# Mutating a minibinder against fibroblast growth factor 1

The starting design was an 85-residue helical minibinder directed at fibroblast growth factor 1.

Target: MAEGETTTFTALTEKFNLPLGNYKKPKLLYCSNGGYFLRILPDGTVDGTKDRSDQHIQLQLCAESIGEVYIKSTETGQFLAMDTDGLLYGSQTPNEECLFLERLEENHYNTYISKKHAEKHWFVGLKKNGRSKLGPRTHFGQKAILFLPLPVSSD

Starting binder: QSLKEGIELIEALLRYFAKKGELTKKDVQEFRVLAIEIGEKFGLSVDEVVEIFDKANSAKSPQEKLREFAKLLLEKLKEKSSDNQ

The predicted pose of the binder on its target:
């Protein structure tokens, strides 16, 4: 009976050697502007919530190439997208509006710029009230565009 | 599971950083998440972890910021351990 030996936080992270393997696990994207987790609702609406137990905040960041990612809901399979007006939405299929340039900023937060609208510097952002921020209203220096990836964890 | 285990894990992470030397951007991104996971699993709230993370950003280099974050997490866990004694 040798099942389940990694039961206490990955066996105390492999007895202090710490895991160095593939850690492309789902994450939460925490926005510093108001403390919201980025959420892609089943109807395609994108907003933020403070409810850490919400099922629609678990996101898989999938590298397309160096610095380019898809951001996918693990619950519904929708991809985060930004349309031609700069509105964030959830797309059932990956398309060119679903590619984001991921950057690690000097303060160790991440920013995500729509690749399709990269010359316009349209960022993924959340307003202080938890609603999505239109791409044209975003710019470098705002708290609204700063995201900290957090582990998916529950008690 | 216990604050003691969390303290031991963060201490191990700090030793790992010391041995590795220069950290790449990929290392920062991955180990940032691991450090946060340790903090939350062993007693820190999201708000506490984010506050500590922001405090660590006063350090000068990416490597120093991650090390400072881990150090401050360790100090916070030790504080909670002492308060719970």
């Amino acid at each position: 009976m040798a099942e389940g030996e990694t039961t206490t936080f990955t066996a105390l992270t492999e007895k202090f050697n710490l895991p160095l393997g593939n850690y492309k696990k789902p994450k939460l994207l925490y926005c510093s502007n108001g403390g919201y987790f980025l959420r892609i609702l089943p109807d395609g609406t994108v907003d933020g919530t403070k409810d850490r137990s919400d099922q629609h905040i678990q996101l898989q960041l999938c590298a397309e190439s160096i610095g380019e990612v898809y951001i996918k809901s693990t619950e519904t399979g929708q991809f985060l997208a930004m349309d031609t007006d700069g509105l964030l939405y959830g797309s059932q299929t990956p398309n060119e509006e679903c590619l984001f340039l991921e950057r690690l900023e000097e303060n160790h937060y991440n920013t995500y710029i729509s690749k399709k609208h990269a010359e316009k510097h349209w960022f993924v952002g959340l307003k202080k009230n938890g609603r999505s921020k239109l791409g044209p209203r975003t710019h470098f220096g705002q708290k609204a565009i700063l995201f900290l990836p957090l582990p998916v964890s529950s008690d | 599971q216990s604050l003691k285990e969390g303290i031991e894990l963060i201490e191990a992470l700090l030793r790992y950083f010391a041995k590795k030397g220069e950290l790449t951007k990929k290392d920062v991104q991955e180990f940032r998440v691991l450090a946060i996971e340790i903090g939350e699993k062993f007693g820190l709230s999201v708000d506490e972890v984010v506050e500590i993370f922001d405090k660590a950003n006063s350090a000068k280099s990416p490597q120093e910021k991650l090390r400072e974050f881990a150090k401050l997490l360790l100090e916070k866990l030790k504080e909670k351990s002492s308060d719970n004694q």

The binder's first helix lay against target Phe9, Phe16 and Leu18. Its second crossed target Leu104, His108 and the Leu148–Pro151 stretch, while its third reached target Tyr30 and Tyr109. All structures and effects on binding were computed, not measured. Each step mutated the best design so far, called the template.

## Step 1: Ile36Gly, Glu37Val, Asn57Trp

Binder Ile36 touched target Leu148, Leu150 and Pro151, Glu37 met target Phe9 and Pro151, and Asn57 hydrogen-bonded to target Asn107's backbone. With these mutations, predicted affinity decreased. No reliable placement emerged; glycine may have weakened the helix, or tryptophan crowded a polar site.

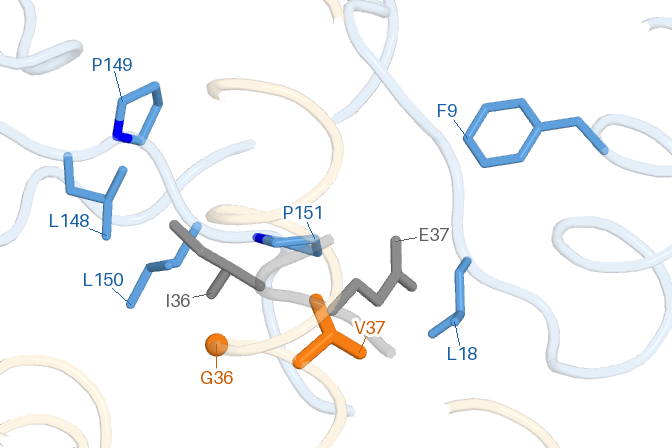
Glu37Val and Ile36Gly near target Phe9 and Leu148–Pro151, with old side chains gray, new ones orange and target residues blue. These views use one predicted model apiece and draw its polar contacts as dashes; the discussion ignores those that don't recur across predictions.

## Step 2: Glu8Leu, Tyr16Glu

Binder Glu8 rested on target Phe16, and Tyr16 on target Leu18. The pair was predicted to make binding far tighter, and became the template. The binder shifted: Leu8 grazed target Leu12, Glu16 met target Phe9, and binder Glu5 formed a salt bridge with target Lys15. Removing the bulky tyrosine may have allowed this reseating.

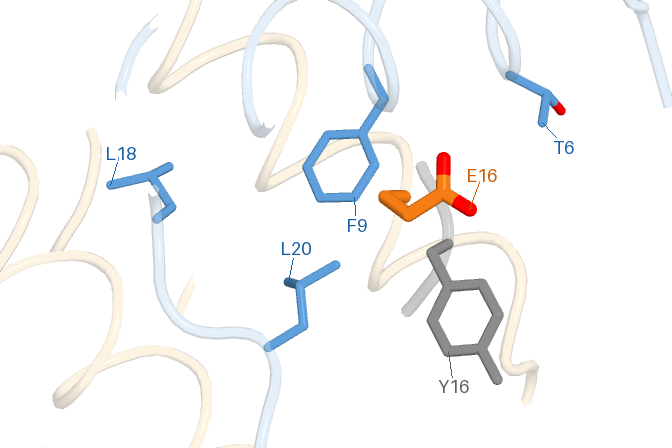
Tyr16Glu with target Thr6, Phe9, Leu18 and Leu20.

## Step 3: Lys19Ala, Val33Ile, Glu37Val

Binder Lys19 had no lasting contact, and Val33 touched target Leu148, Leu150 and Pro151. Glu37 lay against target Pro19 and Pro151 and paired with target Arg52. The variant was a stronger predicted binder and became the template. Ile33 covered target Pro149–Pro151, while Val37 kept both prolines without the salt bridge. Nonpolar side chains plausibly suited this patch, although Glu37Val had not sufficed in step 1.

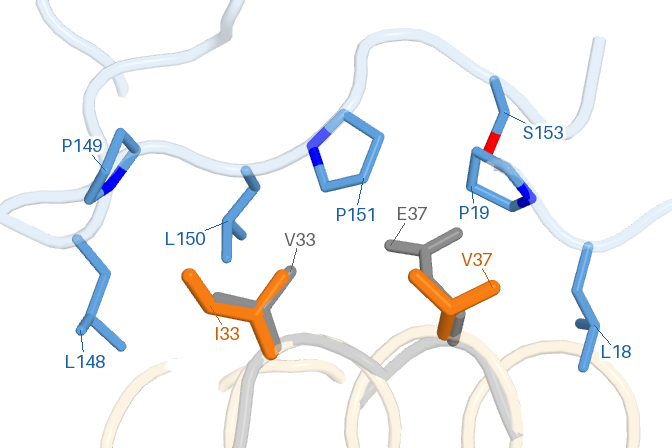
Glu37Val and Val33Ile with target Pro19 and Leu148–Pro151.

## Step 4: Leu8Glu, Arg32Met, Val46Ala

Binder Leu8 grazed target Leu12, and Val46 touched target Tyr30 and Leu150. Arg32 lay along target His108, Tyr109 and Leu148, hydrogen-bonding to the histidine's backbone. The modelled interaction was favoured, and all three mutations were carried forward. Met32 retained target His108 and Leu148, perhaps covering them without the cost of burying a charge. Glu8 still grazed target Leu12, and Ala46 kept only target Tyr30.

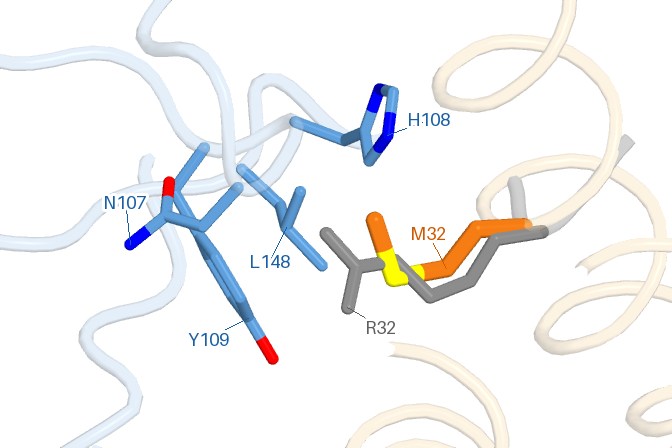
Arg32Met with target Asn107, His108, Tyr109 and Leu148.

## Step 5: Glu5Asp, Ile36Val, Ala46Val

Binder Glu5 engaged target Lys15 and Phe16, Ile36 touched target Leu150, and Ala46 met target Tyr30. With these mutations in place, predicted affinity held, and the template stayed. The shorter Asp5 and Val36 preserved their contacts, consistent with conservative changes, while Val46 regained target Leu150.

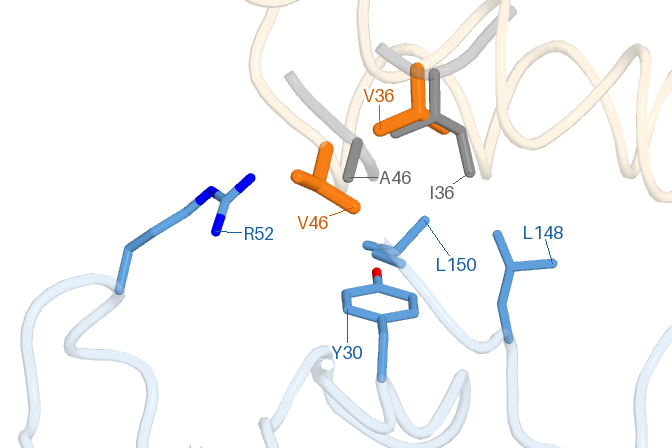
Ala46Val and Ile36Val with target Tyr30, Arg52, Leu148 and Leu150.

## Step 6: Arg15Lys, Thr24Ser

Neither binder Arg15, in the first helix, nor Thr24, in a loop, contacted the target consistently. By the model's reckoning, the variant bound about as well as the template. Lys15 of the binder formed a salt bridge with target Glu5, apparently a dispensable one.

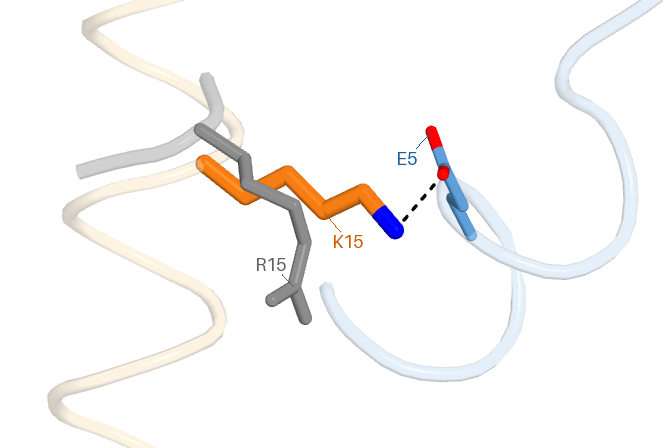
Binder Arg15Lys with target Glu5.

## Step 7: Glu5Asp, Arg15Lys, Ala46Val

Binder Glu5 engaged target Lys15 and Phe16, Arg15 was free, and Ala46 touched target Tyr30. Predicted affinity held. Val46 again reached target Leu150, but neither Asp5 nor the binder's Lys15 formed a salt bridge, suggesting that these exposed charge pairs mattered little.

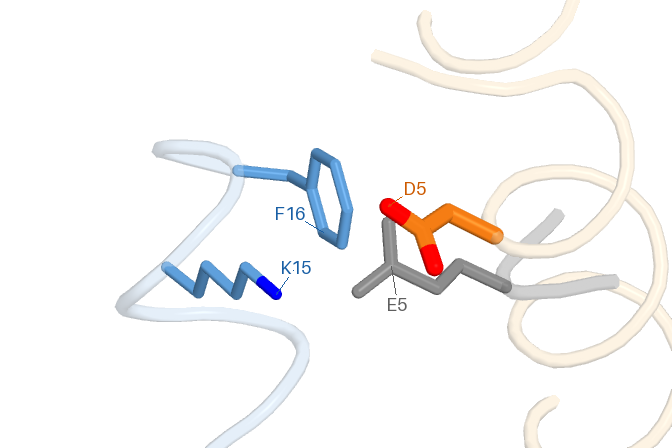
Binder Glu5Asp with target Lys15 and Phe16.

## Step 8: Gln1Thr, Phe42His

Binder Gln1 and Phe42 both touched target Phe16. Replacing them was expected to make little difference to binding. Both contacts disappeared, but binder Leu13 and Glu16 reached target Leu12 and Glu30 reached target Phe9, possibly compensating.

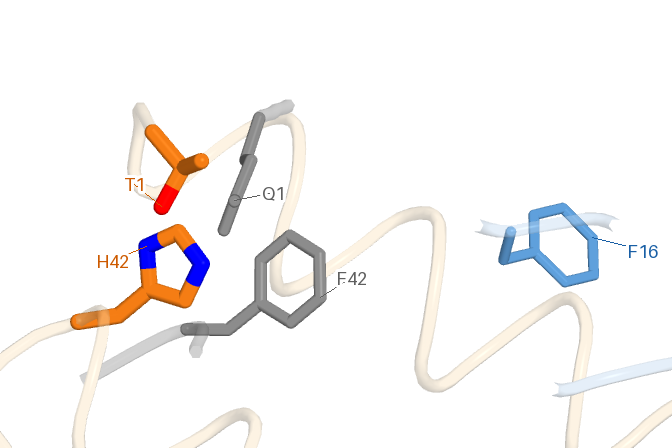
Gln1Thr and Phe42His with target Phe16.

## Step 9: Val28Tyr, Val37Trp, Lys41Phe

Binder Val28 touched target His108, Val37 met target Pro19 and Pro151, and Lys41 lay on target Phe16, hydrogen-bonding to its backbone. The variant was a weaker predicted binder and was set aside. Tyr28 and Phe41 kept their neighbours, although Phe41 lacked the hydrogen bond. Trp37 spread across target Phe16–Pro19, Pro151 and Ser153, so a shortage of contacts did not explain the decline.

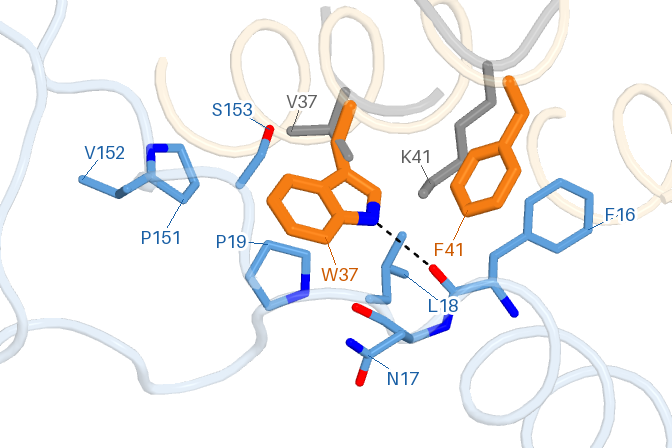
Val37Trp and Lys41Phe with target Phe16–Pro19 and Pro151–Ser153.

## Step 10: Val28Ile, Leu34Gln, Asn57Ser

Binder Val28 touched target His108, Leu34 met target Pro19 and Leu20, and Asn57 bonded to target Asn107's backbone. The modelled interaction was disfavoured. Ile28 retained its partner, Gln34 kept only target Leu20, and Ser57 lost contact. Serine may have been too short for the hydrogen bond, though no mutation was isolated.

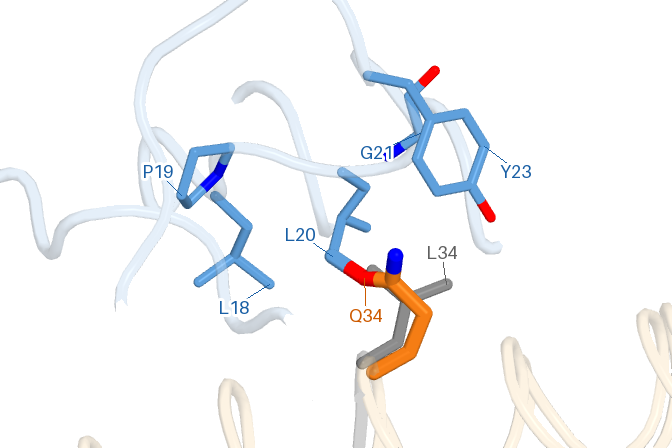
Leu34Gln with target Leu18–Gly21 and Tyr23.

## Step 11: Glu5Arg, Gln29Ser, Asp54Phe

Binder Glu5 paired with target Lys15, and Asp54 hydrogen-bonded to target Tyr109. Gln29 lay against target Leu104, bonding to the target's His108 backbone and Asn110. With these mutations, predicted affinity fell sharply. The binder could not be placed with confidence, plausibly because hydrogen bonds were removed while arginine faced a like charge.

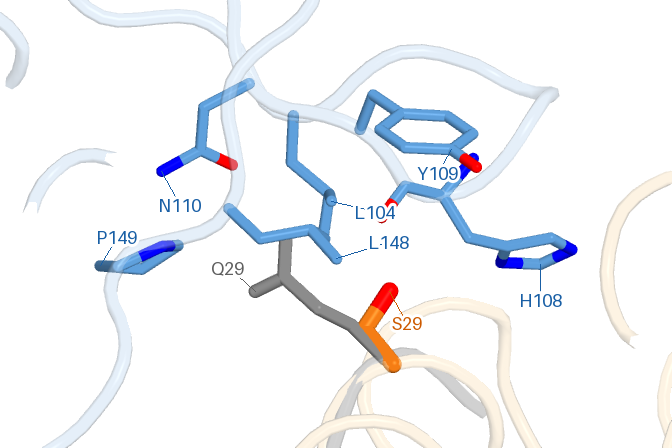
Gln29Ser, laid onto the template's pose, with target Leu104, His108–Asn110, Leu148 and Pro149.

## Step 12: Glu8Gly, Ala12Leu, Gln29Leu

Binder Glu8 grazed target Leu12, Ala12 touched target Phe9, and Gln29 bonded to target His108 and Asn110. The model rated the variant a weaker binder than the template. Gly8 lost contact, and the binder's Leu12 met target Glu5 and Thr8. Leu29 touched target Leu20 and Leu104, but its side chain could not hydrogen-bond, a likely contributor.

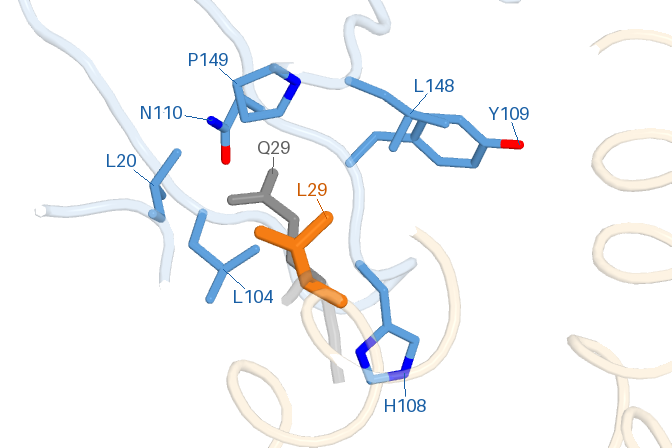
Gln29Leu with target Leu20, Leu104, His108–Asn110, Leu148 and Pro149.

## Step 13: Glu8Ser, Glu16Gln, Leu34Gln

Binder Glu8 grazed target Leu12, Glu16 touched target Met1 and Phe9, and Leu34 met target Pro19 and Leu20. Predicted affinity held. None of the new residues kept a lasting contact, so these positions appeared tolerant. This shifted suspicion for step 10 toward Val28Ile or Asn57Ser.

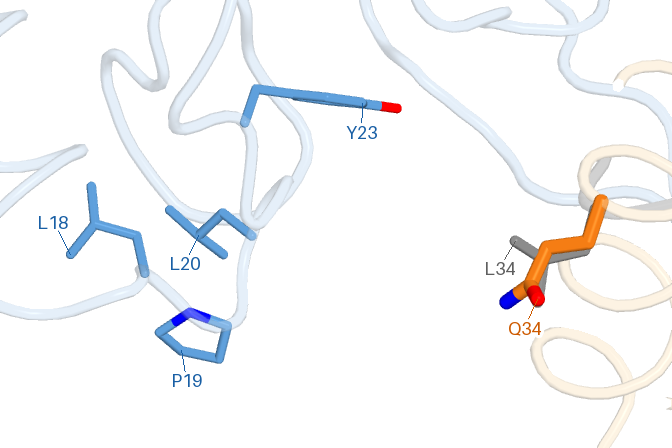
Leu34Gln with target Leu18, Pro19, Leu20 and Tyr23.

## Step 14: Arg15Lys, Ala46Val

Binder Arg15 had no regular partner, and Ala46 touched target Tyr30. The pair was predicted to leave binding essentially unchanged. The new lysine stayed free, and Val46 added target Leu150. Either small nonpolar residue evidently served at 46, making Val46Ala an unlikely source of step 4's gain.

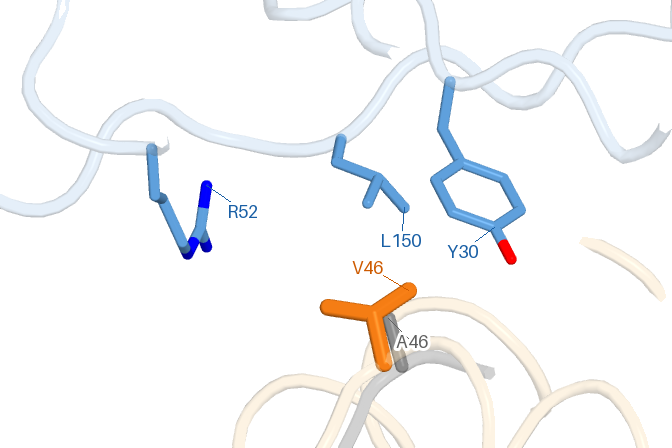
Ala46Val with target Tyr30, Arg52 and Leu150.

## Step 15: Gln29Glu, Phe53His, Lys65His

Binder Gln29, Phe53 and Lys65 all surrounded target His108, with Gln29 and Lys65 hydrogen-bonding to it. The variant was a far weaker predicted binder. No dependable pose was found. Glutamate lacks glutamine's hydrogen-bond donor, and the histidines may have disturbed the same cluster further.

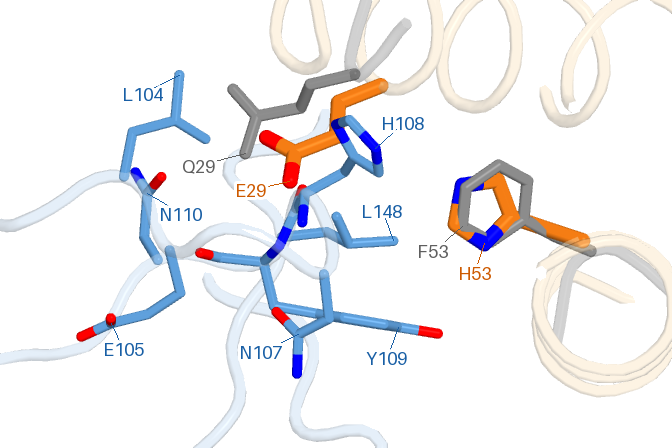
Gln29Glu and Phe53His, laid onto the template's pose, with target Leu104, Asn107–Asn110 and Leu148.

## Step 16: Gln29Tyr, Val37Glu, Phe42Tyr

Binder Gln29 bonded to target His108 and Asn110, Val37 touched target Pro19 and Pro151, and Phe42 met target Phe16. The modelled interaction was disfavoured. The binder moved, and Tyr29 made broad contacts, keeping the bond to target Asn110 but not to target His108. Glu37 left the prolines for target Phe16, and Tyr42 disengaged. Bulk at 29 or charge at 37 may have displaced the helix.

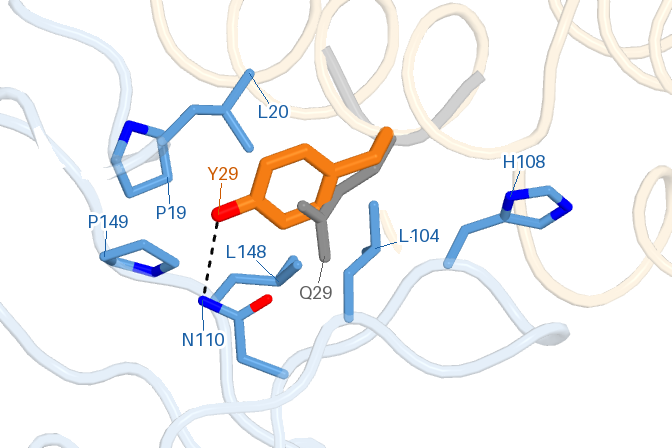
Gln29Tyr, with the old binder laid onto the new pose, near target Leu20, Leu104, His108, Asn110 and Leu148.

## Step 17: Glu8Ala, Thr24Ser

Binder Glu8 only brushed target Leu12, and Thr24 stood clear of the target. With both replaced, predicted affinity held, and the template stayed. Ala8 and Ser24 behaved like their predecessors, as expected of peripheral positions.

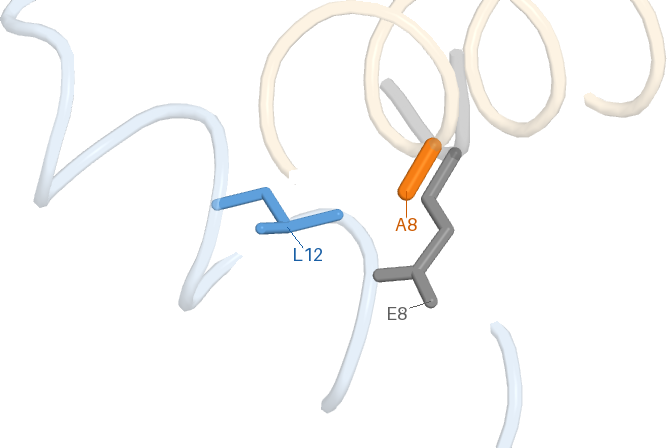
Glu8Ala with target Leu12.

## The final design and the target's preferences

The best design came from step 4 and was predicted to bind far better than the start. It carried Tyr16Glu, Lys19Ala, Arg32Met, Val33Ile, Glu37Val and Val46Ala, with Glu8 restored.

Final binder: QSLKEGIELIEALLREFAAKGELTKKDVQEFMILAIVIGEKFGLSADEVVEIFDKANSAKSPQEKLREFAKLLLEKLKEKSSDNQ

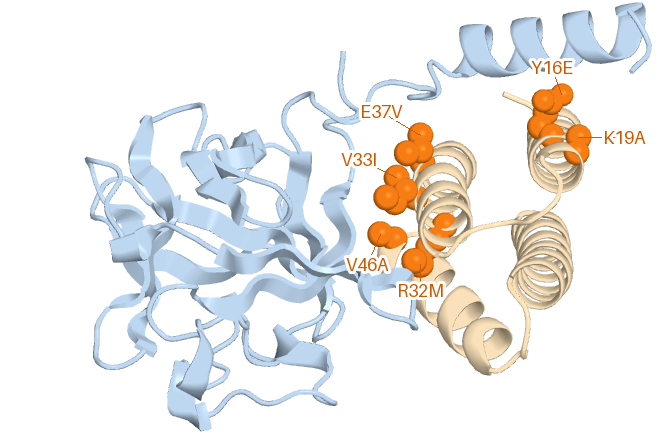
The final complex, with the target pale blue, the binder pale orange and side chains differing from the start shown as orange spheres.

The predictions favoured a polar anchor around target Asn107–Asn110, supplied by binder Gln29, Asp54, Asn57 and Lys65, with Phe53 against target His108. Every variant replacing Gln29 or Asn57 fared worse, although always alongside other mutations.

Beside this anchor, they favoured medium-sized nonpolar side chains over target Leu148–Pro151 and Pro19: binder Met32, Ile33, Val37 and isoleucine or valine at 36. Alanine or valine suited position 46 against target Tyr30, and glutamate or glutamine served at 16. Binder positions 15 and 24 accepted conservative changes, and position 8 accepted several residues.

The combinations to avoid, by these predictions, were those that removed the anchor's hydrogen bonds, put glycine into an interface helix, or loaded the second helix with large aromatic residues.